The target was a winged helix-turn-helix domain-containing protein from Bacteroidota. The site addressed was a largely helical surface with an adjoining loop, rich in lysine and interspersed with leucine. The binder was an antibody Fv, numbered here sequentially along each chain.

The target sequence was: MKDEIGINAGLIWQHINLKGECSLKTLKKELKLNDAKTNLALGWLTREGKIGSFEKEGEQIYFLIF

The starting sequences were: VH: EVQLVQSGAEVKKPGESLKISCQAFGYTFTDIGIEWIRQMPGQGLEWIGLIFPASSLANYNENFKGQATLSADKSSSTAYLQWSSLKASDTAMYFCAREAKDRELDNLLVYWGQGTMVTVSS VL: DVVMTQTPLSLPVTPGEPASISCTSGQSLLDDDGDTLLHWYLQKPGQSPKLLIYKVSNRASGVPDRFSGSGSGTDFTLKISRVEAEDVGVYFCSQDLEYPMTFGQGTKLEIK

Structure prediction before any mutation:
């Protein structure tokens, strides 16, 4: 695969789009991605302005920015 | 009711490619991913990857990147595993599997295909 | 990847006697919610693997109570109190705390 971070970003974006806002833990478990791959892809999406986050009870919750 | 039905056994020579199928029944194919696991003779199980039919995006075990390709055809409710340039060491039973959609069993593989035996010999 | 090590790899048992299989993980399998993500599968001859025990000690639906699981941290045990002929097959421990999920090498249980 030529750009793993981009593919994983697509997986995350699609998951949030279908299921609504998600915690980091939910994304890792649902997509079967390790911690490093998940955080790199979240960083990619954040840098492109495609997701935002907020903290709820010690967890980061991610949502789409359209 | 959930059932995964795989294509039949194959005999291959080194250097040939493989494409095996896993047809899903008893649920909405696009609702959940299909996982692939292989079992080499006399050895344990190895997770190959996960395909999400809704997006056609896949997540792979690092050990199998460049060898395995996962795909899905929504119209036939069928997932595929392709393996390029087979080696004798790729002789294995290949399974497709799906998680239970159950709060207690979340993320656990409960539904398995019957397996596809692939023999690679010179 | 988390290495899962099973012992023994071959386990011949006389029917009616107990059996015990050990599984050791390369790291703790305890998650943030307090669950330990260690599972056992049984693959009977000619069949696909079937979930037997999940989260250390919980029997999957339809699994007889002669099967029990125990352990914590990195050391886990599957016990069969009295082996029956139908218990023949290969037993695998697995973890899904870290991805990719990984499995032990398998323990082949056979009747002597």

All structures and binding outcomes were predicted by computation, and none was tested experimentally.

In the starting model, which served as the first working design, target K32 formed salt bridges with heavy E35 and E99 and lay against heavy W47, heavy L50 and light Y99. Heavy F52 and L57 covered target L11, while light D33 paired with target K25.

Heavy E99→R + heavy N107→D was expected to lower affinity sharply. Arginine replaced a salt bridge to target K32 with a like charge. Although heavy D107 paired with that lysine, the pose shifted, and heavy E35, W47 and L50 all lost hold of it. The relocated acid apparently could not compensate for disturbing the lysine's surroundings.

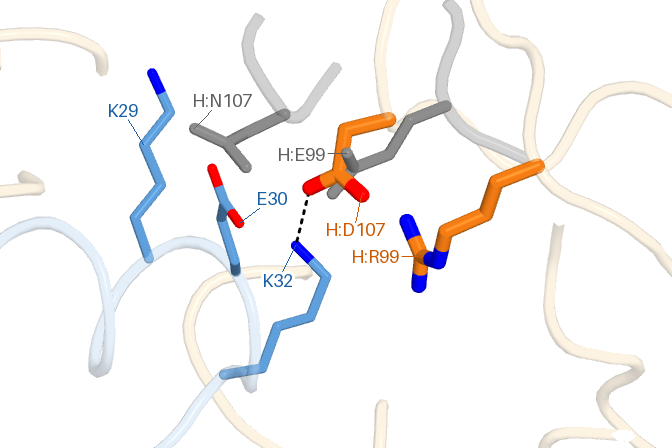
Heavy E99→R + N107→D near target K29, E30 and K32, with old side chains gray, new ones orange and target residues blue. Here and below, any dashes link polar atoms that lie close in one sampled model; the text goes by what most predictions agree on, which may be fewer bonds.

The binder bearing heavy F52→L + heavy N107→Y was predicted to stick better than the working design, and replaced it. In CDR-H3, tyrosine gave up the asparagine's backbone hydrogen bond to target K32 but lay across both target K29 and E30, whose long side chains offer a ring some nonpolar surface. In CDR-H2, leucine only grazed target L11 and L31, where phenylalanine had packed. The broader tyrosine contact was a plausible source of the gain, although neither substitution was tested alone.

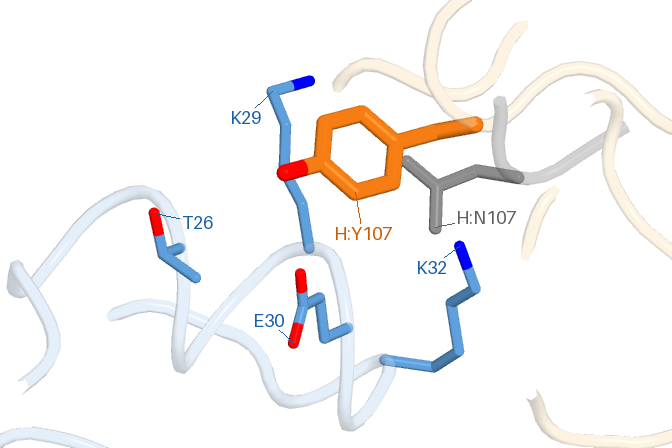
Heavy N107→Y near target K29, E30 and K32.

Versus the working design, the light D96→E + light Y99→Q variant was probably much the weaker binder. The longer acid reached target K32, but glutamine lost the tyrosine's contacts with target K29 and L33. Framework salt bridges from heavy E62 to target K37 and heavy K65 to target E4 also disappeared. An additional charge pair seemed a poor exchange for the aromatic contact in CDR-L3.

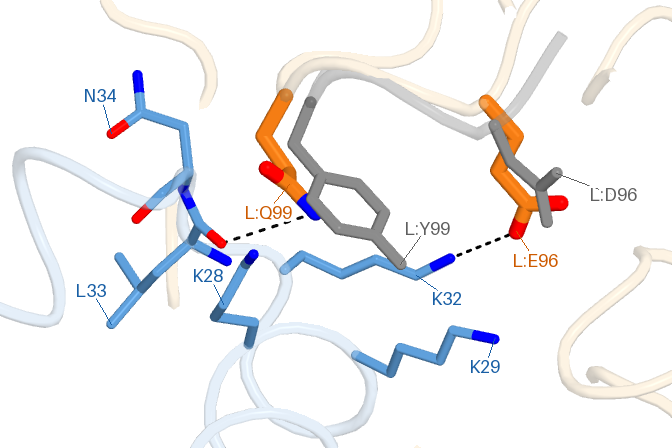
Light D96→E + Y99→Q near target K29, K32 and L33.

Heavy E35→R + light D33→W yielded a binder predicted to grip far less firmly. Heavy E35 had lain near target K32, and light D33 had paired with target K25. The variant could not be placed reliably, so its contacts were unknown, but removing acids and adding a positive charge probably suited this basic surface badly.

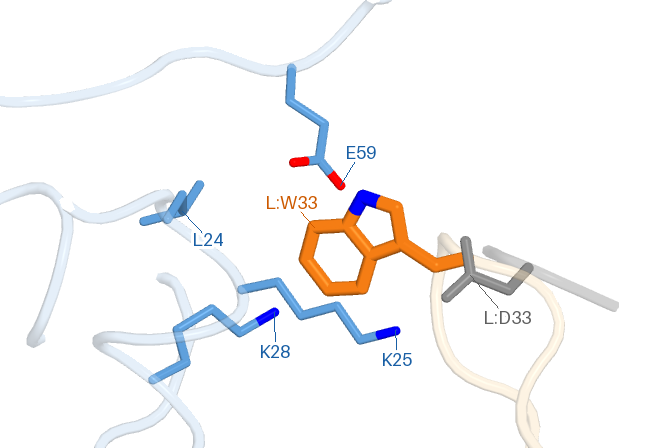
Light D33→W near target K25 and K28.

Were the binder to take on heavy A58→T + light L37→F, the predicted result would be a large loss of binding. The original residues had only brushed target L11 and K29, respectively. Both replacements were bulkier, but no dependable complex emerged and the contacts left the loss unexplained.

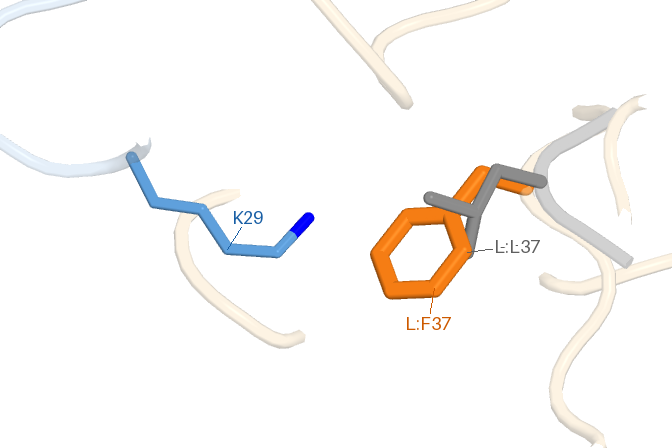
Light L37→F near target K29, with the variant laid onto the earlier design's pose.

The affinity of the heavy L57→I + heavy N59→V variant probably sank far below that of the working design. Heavy N59 had hydrogen-bonded to the backbone of target L31 and K32, which a valine side chain cannot do. The binder adopted a different pose, with both new residues against target L11 and isoleucine touching target G10 instead of Q14. The asparagine may therefore have helped to fix the binder's orientation.

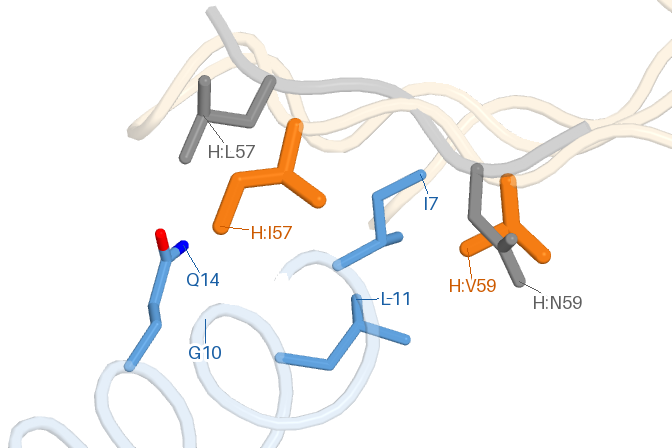
Heavy L57→I + N59→V near target G10, L11 and Q14, with the old binder laid onto the new pose.

Heavy D31→F + heavy Y107→F was expected to reduce affinity severely. Yet heavy F31 kept the backbone hydrogen bond to target K19, and heavy F107 still rested on target K29 and E30. The contacts did not account for the result, although the missing tyrosine hydroxyl or an exposed phenylalanine in CDR-H1 might have contributed.

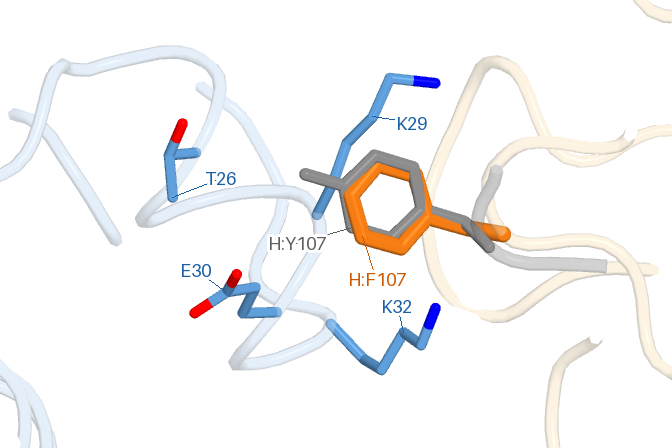
Heavy Y107→F near target K29 and E30.

The binder bearing light D33→W + light Y99→E was predicted to stick far worse than the working design. Tryptophan exchanged the salt bridge to target K25 for packing against target K25 and K29. Glutamate touched target L33 and N34 but lost the tyrosine's contact with target K29 and K32, and the framework salt bridges were again absent. Even among lysines, an acid appeared unable to stand in for this ring.

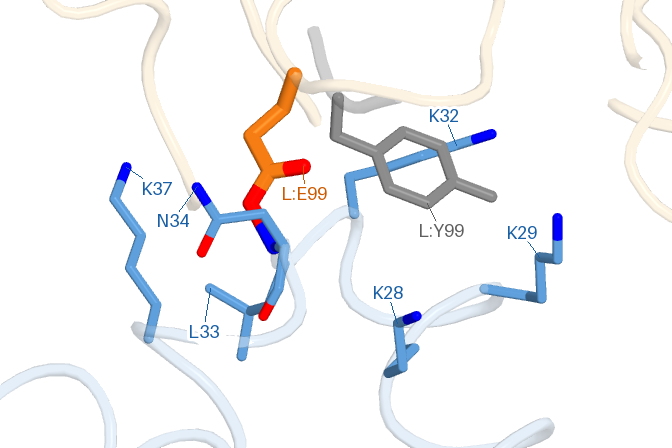
Light Y99→E near target K29, K32, L33 and N34.

Compared with the working design, the heavy L52→D + light Y99→Q variant was probably the weaker binder. Aspartate set a charge against nonpolar target L11, glutamine again failed to cover target K29, and heavy L50 lost contact with target K32. The decline was smaller than in the earlier design containing light Q99, suggesting that the accompanying substitution mattered too.

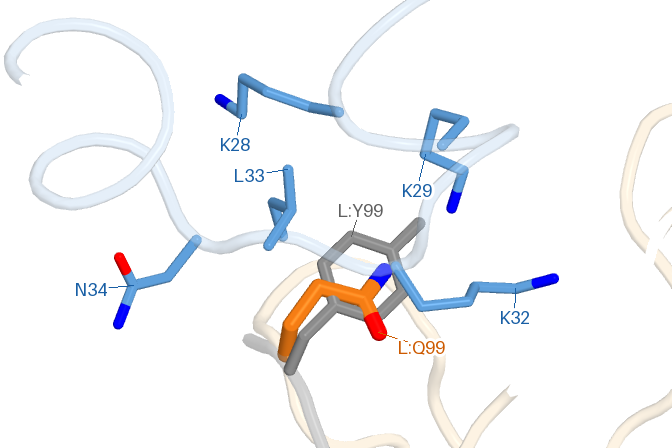
Light Y99→Q near target K29, K32, L33 and N34.

Heavy L52→F + light L37→D gave a binder modelled to hold the target less firmly. The restored phenylalanine packed against target L11 and L31, and heavy Y107 gained hydrogen bonds to target E30 and K32. The new aspartate, like the leucine before it, scarcely reached target K29. These contacts offered no clear reason for the decline, though an acid without a partner may have been costly.

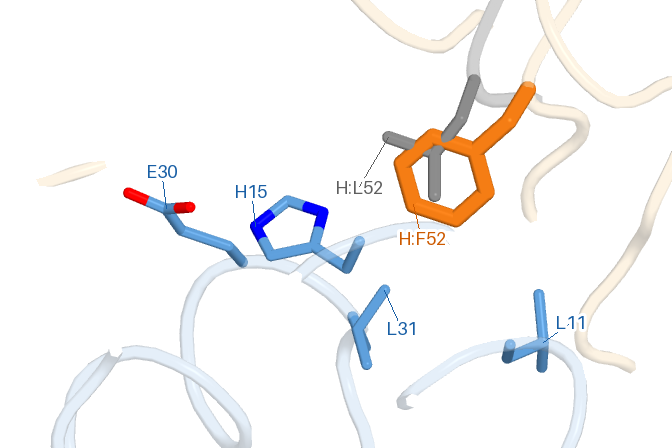
Heavy L52→F near target L11 and L31.

Adopting heavy L50→F + light D33→W would, by prediction, bring a loss of binding. Phenylalanine met target L31 and K32 as leucine had, while tryptophan lay against target K25 with no salt bridge. Heavy W47 lost contact with target K32, and light Y99 with target K29, so the added bulk may have disturbed neighbouring side chains.

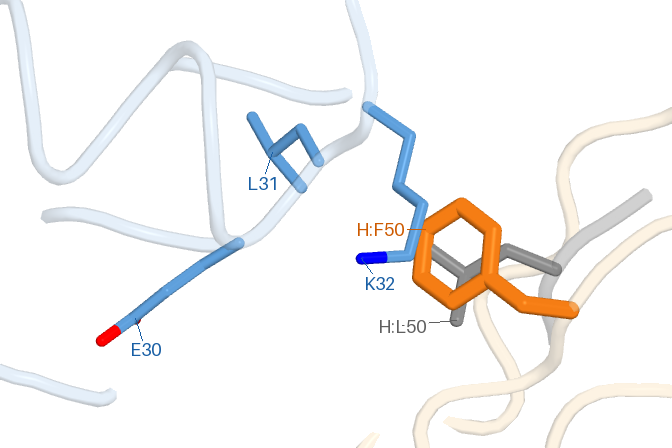
Heavy L50→F near target L31 and K32.

The affinity of the heavy L52→F + light Y99→T variant probably fell far below that of the working design. Phenylalanine again covered target L11 and L31. Threonine hydrogen-bonded to the backbone of target K32 and retained contact with target L33, but not K29. Every replacement of light Y99 had thus lost that contact and accompanied a predicted decline, though always alongside another substitution.

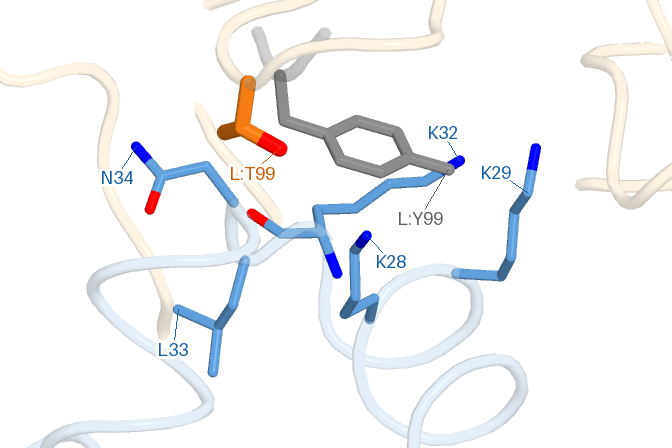
Light Y99→T near target K29, K32 and L33.

Heavy D31→G + light D33→P was expected to leave affinity essentially intact, and the working design was retained. Glycine preserved the hydrogen bond to target K19, which required only backbone. Proline gave up the salt bridge to target K25, but nearby light D31 paired with target K25 and K29, apparently compensating. Neither original aspartate seemed indispensable.

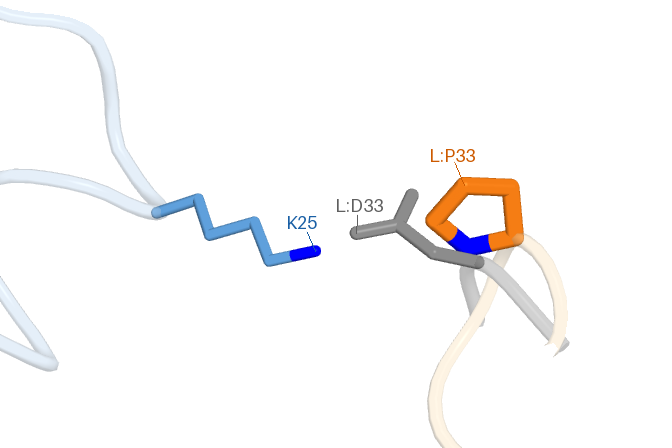
Light D33→P near target K25.

The binder bearing heavy E99→D + light E98→D was predicted to bind more tightly, and became the working design. Both substitutions shortened an acid while keeping its charge. Heavy D99 maintained the salt bridge to target K32, and light D98 brushed target N34, where glutamate had made no steady contact. Heavy E35 also paired with target K32, heavy L52 settled against target L31, and heavy T30 gained a backbone hydrogen bond to target K19. The shorter acids may have allowed a closer overall fit, but their contributions could not be separated.

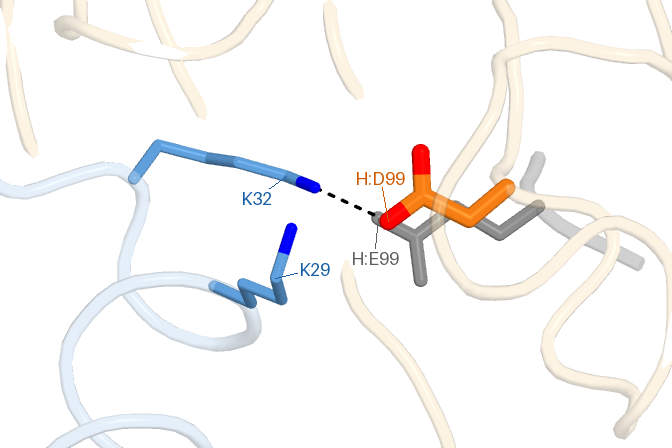
Heavy E99→D near target K29 and K32.

Against this working design, the heavy Y107→N + light D98→E variant was probably the weaker binder. Asparagine recovered its backbone hydrogen bond to target K32 and still touched target K29, but lost the tyrosine's packing and hydrogen bond with target E30. Light position 98 remained marginal to target N34 with either acid, making the tyrosine the likelier, though unproven, explanation.

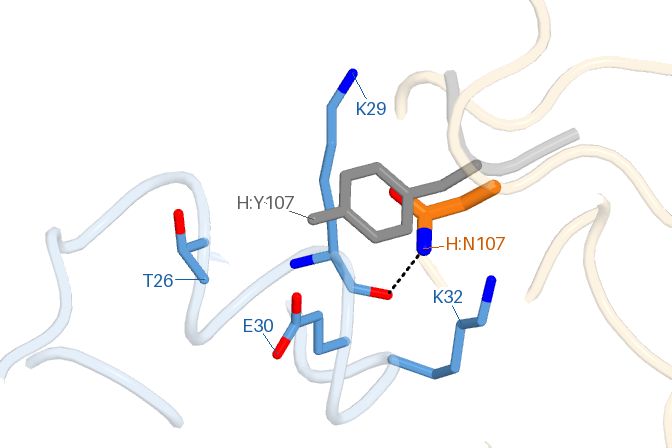
Heavy Y107→N near target K29, E30 and K32.

The best design overall carried heavy F52→L + heavy E99→D + heavy N107→Y + light E98→D. It was predicted to bind far better than the starting design, and its interface was modelled with confidence.

The final sequences were: VH: EVQLVQSGAEVKKPGESLKISCQAFGYTFTDIGIEWIRQMPGQGLEWIGLILPASSLANYNENFKGQATLSADKSSSTAYLQWSSLKASDTAMYFCARDAKDRELDYLLVYWGQGTMVTVSS VL: DVVMTQTPLSLPVTPGEPASISCTSGQSLLDDDGDTLLHWYLQKPGQSPKLLIYKVSNRASGVPDRFSGSGSGTDFTLKISRVEAEDVGVYFCSQDLDYPMTFGQGTKLEIK

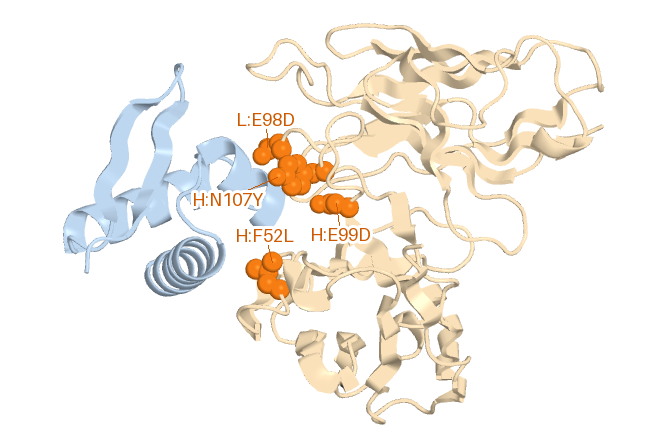
The final complex, with the target pale blue, the binder pale orange and side chains that differ from the start as orange spheres.

Taken together, the predictions favored a binder organized around target K32, with acids at heavy 35 and 99 to meet its charge and heavy W47, heavy L50 and light Y99 around its aliphatic stem. They favored tyrosine at light 99 to span target K29, K32 and L33, tyrosine at heavy 107 to cover target K29 and hydrogen-bond to E30, and asparagine at heavy 59 to engage the target backbone. Leucines at heavy 52 and 57 suited the nonpolar patch around target L11. Salt bridges from heavy K101 to target E30 and heavy D106 to target K29 completed the final interface, whereas heavy 31 and light 33 tolerated glycine and proline.

Because substitutions came in pairs, the changes to avoid were likewise inferred. The predictions disfavored positive charge beside target K32, loss of either tyrosine or of heavy N59, an acid against target L11, and bulky rings at heavy 31, heavy 50, light 33 or light 37. Added salt bridges did not by themselves improve predicted binding, which was strongest where complementary charge was combined with close packing along the target's lysines.